# A nanobody at the beta-sheet face of a yippee-like protein

The starting design was a 113-residue nanobody that rested its CDR2, CDR3 and part of its framework against the strands and adjoining loops of Protein yippee-like, from Eumetazoa. The structures and all gains or losses in binding were predicted by computation, and none was checked by experiment. Residues are numbered sequentially along each chain, not by an antibody scheme.

Target sequence: MGVVFLEHPNGPRYYCCKTCHSTPLTNRSEIMSTRFQGATGRAYLFRSCINVRLLKAETRMMITGRHKVRDVVCKLCSVKLGWWYEFATEEDQRYKEGHFILERDLIEEQTGLVESSDTSVDQNDQYM

Starting nanobody: QVQLQESGGGLVQPGGSLRLSCAASGTIVRLNNMGWYRQAPGKERELVASIFSSGLTDYAESVEGRFTISRDNVKNTLYLQMNSLKPEDTAMYYCRDYDSYSWGQGTQVTVSS

Predicted starting complex, target first:
């Protein structure tokens, strides 16, 4: 079949692939933490994602210890967006398992029908 | 709090099939982001299959094509259909809810000739 089916996010604020501009990836409400770091800078940990593919598992040594991860790419354009945590060796890092990192510079926030009452306030987030 | 209970394990011959179930209960139960893991004696626990809120599924290379993860959101039950079982699949199988960080107690699968 030549048709690519894309899921739609259920929230008023969501993130899309910055390269495609149109592929929705996750709702803002799925954020678990904004204190992560990726190759392009700040990264967010999300509970779940849509419209992505997971690549082969690989072991990656991170500042917080050894992890097994899968790179996450856009379903439509295949650009790398982040990774998914399969396993974390250190017990205090296991809260990440099953969740997605998307790099902030590789995604863009979209809003639906937005009233003036939804004001974003960026405050002093800590990098991890 | 989410509580998870696996069932459906047992003894089976190579080439056989089993269906594992994972019943979820608790105050706020959502089977959105779930996985099956297994652990053989002397080995690390390893991921077998995951299913996400979008319906995306993912499998370990060693089980792809033989195992199928699914869920029934009405019954709050996660499933693992295991076909073409091999002795290497012998392990304790656990379900996991990623959102609540909960694990089940496990169900034993033994594949022996």
């Amino acid at each position: 079949m030549g048709v690519v089916f894309l899921e739609h996010p259920n929230g008023p604020r969501y993130y899309c692939c910055k390269t495609c501009h149109s592929t929705p990836l996750t709702n803002r409400s799925e954020i678990m933490s904004t204190r992560f770091q990726g190759a392009t800078g700040r990264a967010y940990l999300f509970r779940s994602c849509i419209n992505v593919r997971l690549l082969k598992a690989e072991t990656r040594m991170m500042i917080t210890g050894r992890h097994k991860v899968r790179d996450v790419v856009c379903k439509l354009c295949s650009v790398k967006l982040g990774w998914w945590y399969e396993f974390a060796t250190e017990e205090d890092q296991r809260y990440k398992e099953g969740h997605f990192i998307l790099e902030r510079d590789l995604i863009e926030e979209q809003t639906g029908l937005v009233e003036s009452s939804d004001t974003s306030v960026d405050q002093n987030d800590q990098y991890m | 709090q989410v509580q998870l209970q696996e069932s459906g394990g047992g003894l089976v011959q190579p080439g056989g099939s089993l269906r594992l179930s994972c019943a979820a209960s608790g105050t706020i139960v959502r089977l959105n982001n779930m996985g099956w893991y297994r652990q053989a004696p002397g080995k690390e626990r390893e991921l077998v299959a995951s299913i996400f809120s979008s319906g995306l599924t993912d499998y370990a290379e060693s089980v792809e094509g033989r195992f199928t993860i699914s869920r029934d959101n009405v019954k709050n039950t996660l499933y693992l259909q295991m076909n073409s079982l091999k002795p290497e699949d012998t392990a304790m199988y656990y379900c996991r809810d990623y959102d609540s960080y909960s694990w089940g107690q496990g169900t034993q699968v033994t594949v022996s000739s």

The binder's Leu47, Phe52 and Tyr98 gathered around the target's Trp84. Nearby, the binder's Asp58, Arg96 and Asp99 formed salt bridges with the target's Arg70, Glu97 and Arg47, respectively. Each variant was made from the best design so far and compared with it.

## CDR3 at Trp84 and Glu97

Y98K, in CDR3, was predicted to be very harmful. Tyr98 had lain against the target's Trp84 and Gly98, with a backbone hydrogen bond to His99. The lysine variant could not be placed reliably, perhaps because a flexible, charged chain is a poor substitute for a flat ring there.

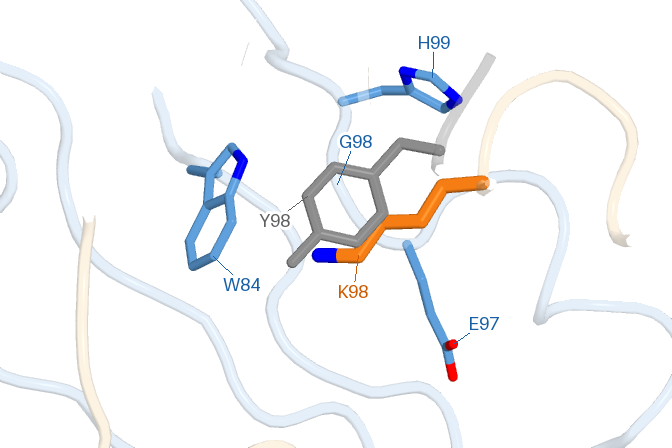
Y98K is shown with the old side chain in gray, the new one in orange and the target's Trp84, Glu97, Gly98 and His99 in blue. Throughout, dashed lines are the polar contacts of just the one model drawn; the description keeps to bonds found in a majority of the models.

R96Y, also in CDR3, ranked worse. Tyrosine could not reproduce the salt bridge from Arg96 to the target's Glu97, a likely reason that the binding mode became uncertain.

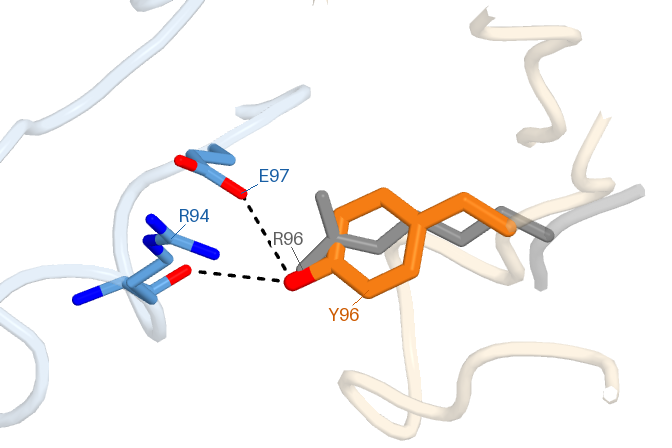
R96Y is shown beside the target's Arg94 and Glu97.

## CDR2 and its neighbors along the strands

The calculation disfavored L56V+D58E+R96T and found no convincing placement. The mutations shortened Leu56, which grazed the target's Val52, lengthened the acid paired with its Arg70, and removed the charge facing its Glu97. Their effects could not be separated.

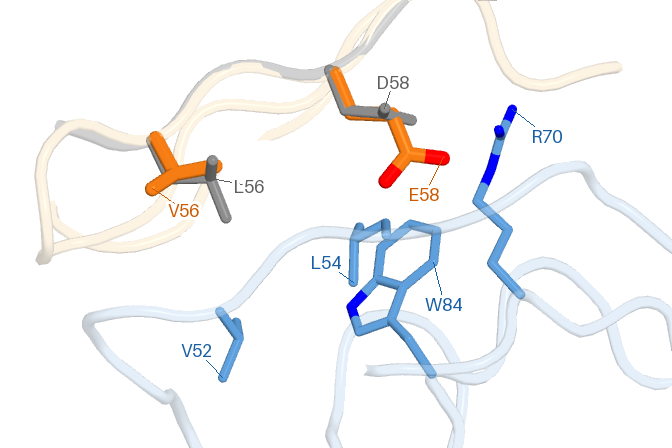
D58E and L56V are laid onto the earlier pose, near the target's Val52, Leu54, Arg70 and Trp84.

Y59F, in CDR2, left the ranking about the same. The binder shifted, but either ring only brushed the target's Arg70, suggesting that the hydroxyl contributed little.

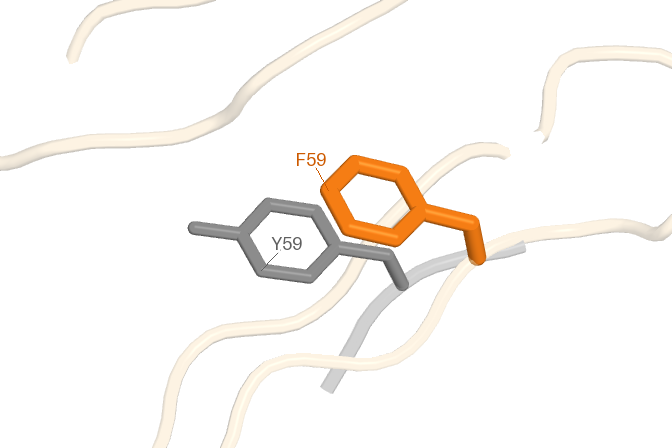
Y59F is shown with no target residue close enough to be drawn.

N33I+S50N+D58K was expected to be a much weaker binder, and its position was unresolved. Asn33 in CDR1 had lightly touched the target's Arg47 and Ser48, and Ser50 in CDR2 its Trp84. Reversing the charge opposite the target's Arg70 was a plausible cause, though it was not tested alone.

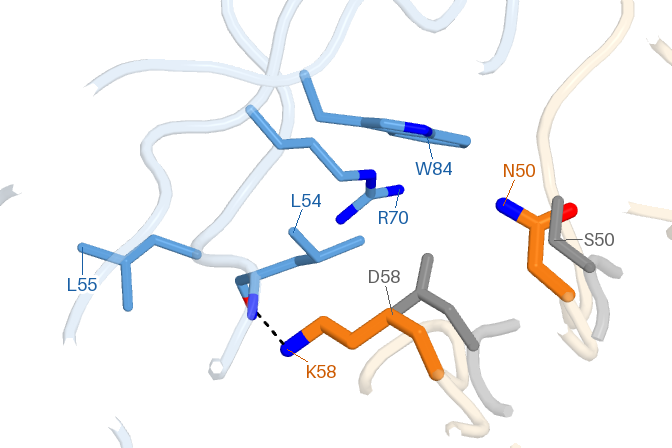
D58K and S50N are shown with the target's Leu54, Leu55, Arg70 and Trp84.

F52I+L56N+R96H ranked far worse and gave no dependable complex. It removed the ring lying on the target's Trp84 and Phe100, put a polar group near its Val52, and offered its Glu97 a mostly neutral histidine. Any of these could have contributed.

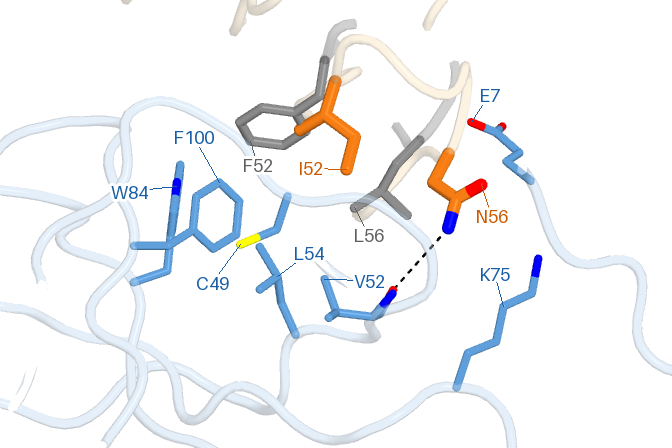
F52I and L56N are shown among target residues including Val52, Leu54, Trp84 and Phe100.

By the model, L56E alone was much less likely to bind, with no clear docking position. Although Leu56 had made only light contact with the target's Val52, a carboxylate may have been costly to shield from water beside that nonpolar residue.

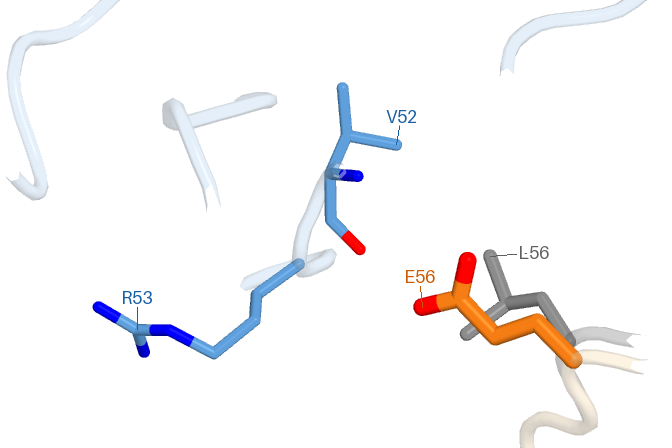
L56E is laid onto the earlier pose, next to the target's Val52 and Arg53.

## Polar contacts around the rim

S53D+R96K+Y101D was predicted to be harmless, with no real gain. The binder's Ser53, Arg96 and Tyr101 had contacted the target's Ser48, Glu97 and Tyr95, respectively. In a different pose, Asp53 paired with the target's Arg35 and bonded to its Thr34 backbone, while Lys96 paired with its Asp92, uncomfortably close to the binder's Asp101. The new salt bridges thus belonged to another binding mode.

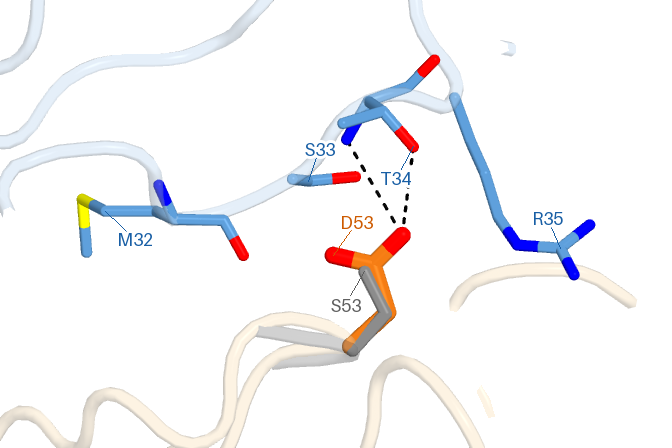
S53D is shown with the old binder laid onto the new pose, near the target's Met32, Ser33, Thr34 and Arg35.

S54E, in CDR2, ranked about level with the best design so far. Ser54 had rested on the target's Ile50, whereas Glu54, in another pose, paired with its Lys68 and lay near its Glu86. Attraction and repulsion may have offset each other.

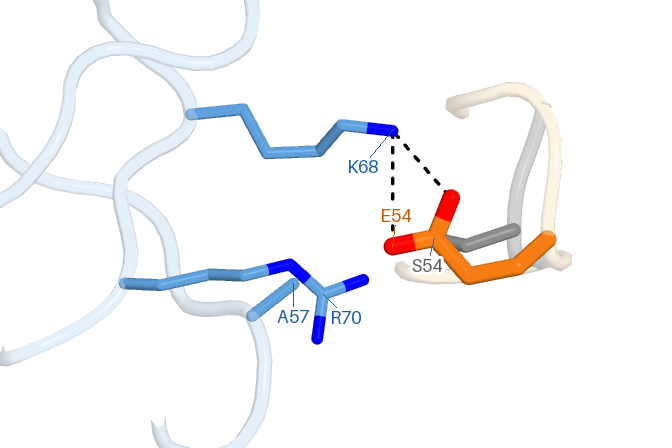
S54E is shown with the old binder laid onto the new pose, near the target's Ala57, Lys68 and Arg70.

S50W+L56I+R96K was expected to be a weaker binder and could not be docked with confidence. It altered the side chains facing the target's Trp84, Val52 and Glu97. Tryptophan may have crowded a space that serine had fitted, but no variant isolated it. The starting design remained the best so far.

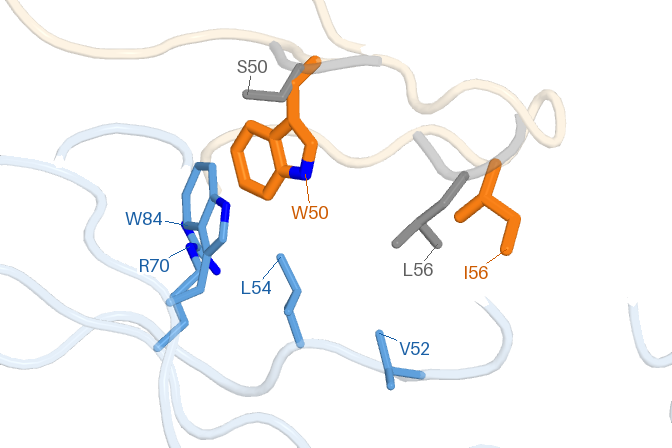
S50W and L56I are shown with the target's Val52, Leu54, Arg70 and Trp84.

## CDR3 beside Phe87 and Glu97

R96K+D99Y+Y101R was strongly favored by the calculation and became the best design so far. In a shifted pose, Arg101 lay against the target's Phe87 and Arg94, despite the latter's like charge, whereas Tyr101 had contacted Tyr95. It also bonded to the Ala88 backbone and took over the salt bridge to Glu97. Lys96 only skimmed the target's Glu86 and Glu97, and Tyr99 gave up the Arg47 salt bridge without finding a steady partner.

Elsewhere, the binder's Asn33 gained a hydrogen bond to the target's Gly98 backbone, Tyr37 bonded to Glu86, and Leu47 met Arg70. Arg101 made the most conspicuous new contacts, but the gain belonged to the mutations as a set.

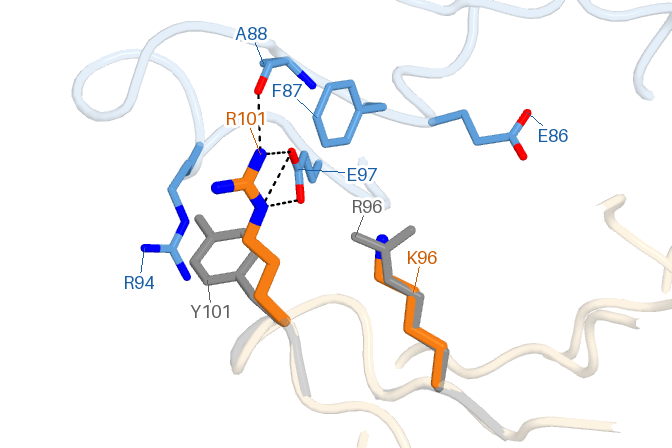
Y101R and R96K are shown with the old binder laid onto the new pose, beside the target's Glu86, Phe87, Ala88, Arg94 and Glu97.

Y99D, which restored the original aspartate, ranked far worse and left the placement uncertain. Since Tyr99 had no lasting target contact, the contacts did not explain this. The residue may have influenced the shape of CDR3 in its new setting.

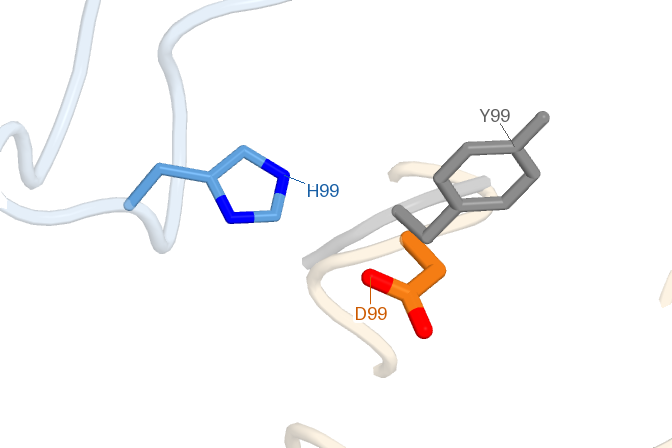
Y99D is laid onto the earlier pose, near the target's His99.

## The aromatic patch and the Ser48 loop

F52L+S54N+Y98F was predicted to be very harmful, with no reliable arrangement of the two proteins. The binder's Phe52 had covered the target's Leu54, Trp84 and Phe100, Ser54 had hydrogen-bonded to Ser48 and the Cys49 backbone, and Tyr98 had lain on Trp84 and Gly98. These modest substitutions may together have spoiled a close fit.

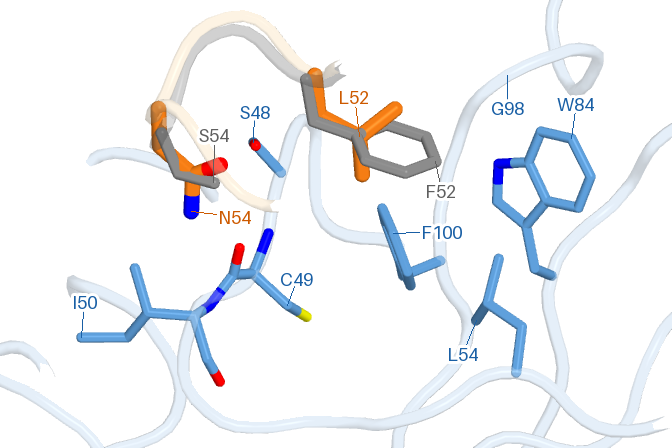
F52L and S54N are laid onto the earlier pose, among target residues including Ser48, Cys49, Leu54, Trp84 and Phe100.

F52Y+S54K+R101K was also much less likely to bind, by the model, and lacked a well-defined pose. It added a hydroxyl at the nonpolar patch, replaced the small serine at the target's Ser48 loop, and removed the flat guanidinium group near its Phe87 and Glu97. No single mutation could be blamed.

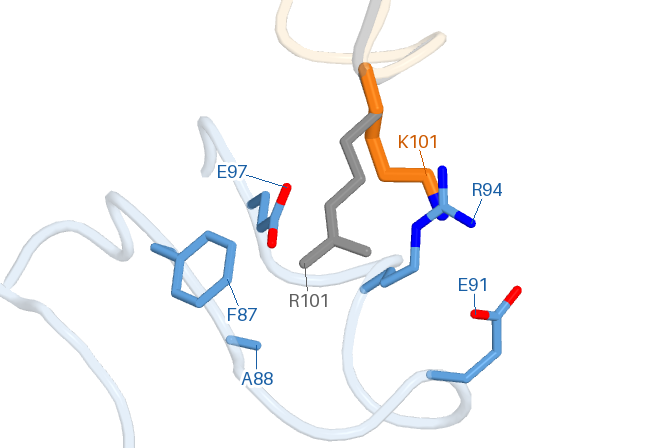
R101K is laid onto the earlier pose, with the target's Phe87, Ala88, Glu91, Arg94 and Glu97.

## CDR1 and the flanking contacts

R30S, in CDR1, made essentially no difference to the ranking. Neither side chain kept contact with the target, consistent with a position outside the interface.

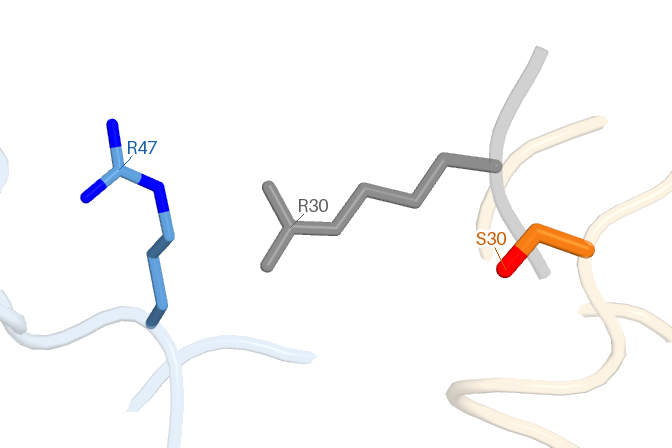
R30S is shown with the target's Arg47.

The calculation strongly disfavored D58S. Asp58 had rested on the target's Leu54 and bonded to its backbone, while Ser58 merely lay against Arg70. As the pose shifted, the binder lost the contacts from Asn33 to Gly98, Tyr37 to Glu86 and Leu47 to Arg70. New ones from Asn33, Leu47 and Ser50 to the target's Ser48, Glu86 and Trp84 apparently did not compensate. The carboxylate probably helped to hold the binder in register.

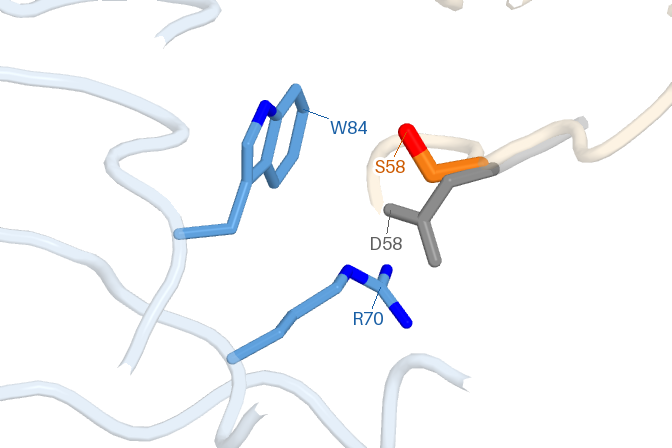
D58S is shown with the old binder laid onto the new pose, near the target's Arg70 and Trp84.

K96R was expected to be a stronger binder and was carried forward. Where lysine had made only glancing contacts, arginine bonded to the target's Glu86 backbone, lay against Phe87 and formed a salt bridge with Glu97. The binder's framework Trp103 also reached Phe87. Arginine's broad, flat head probably suited a site offering both a ring and hydrogen-bond acceptors.

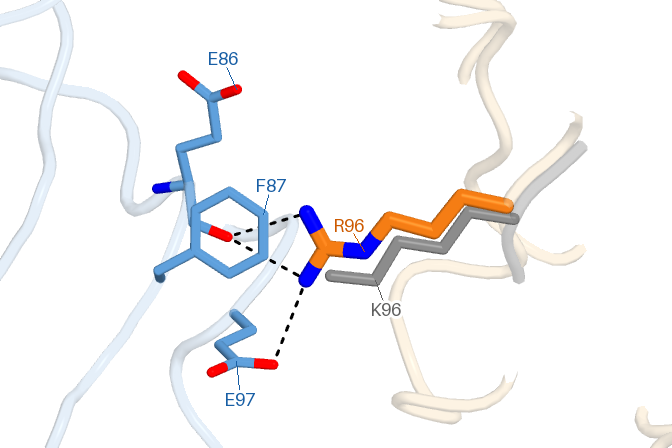
K96R is shown with the target's Glu86, Phe87 and Glu97.

## The assembled interface

The best design overall carried D99Y+Y101R, with position 96 back at its original arginine. It ranked far better than the start, and its interface was predicted with confidence.

Final nanobody: QVQLQESGGGLVQPGGSLRLSCAASGTIVRLNNMGWYRQAPGKERELVASIFSSGLTDYAESVEGRFTISRDNVKNTLYLQMNSLKPEDTAMYYCRDYYSRSWGQGTQVTVSS

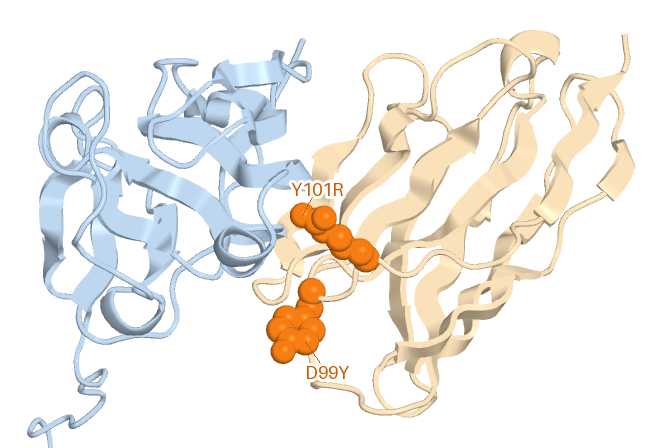
The final complex is shown with the target in pale blue, the binder in pale orange and the side chains that differ from the start as orange spheres.

The predictions favored a binder that covered the target's Trp84 and its neighbors with aromatic rings at 52 and 98, flanked by nonpolar Leu47 and Leu56. They favored arginines at 96 and 101 facing the target's Glu97, and Asp58 bonded to its Leu54 backbone. Tyrosine was preferred to aspartate at 99, for reasons that remained unclear. Asn33, Tyr37 and Ser54 supplied further hydrogen bonds in the model, while positions 30 and 59 tolerated the mutations tried.

The changes to avoid, by these predictions, were lysine at 98, glutamate at 56, serine at 58 and loss of the positive charge at 96. Every variant that altered Phe52 also fared badly, though always alongside other mutations.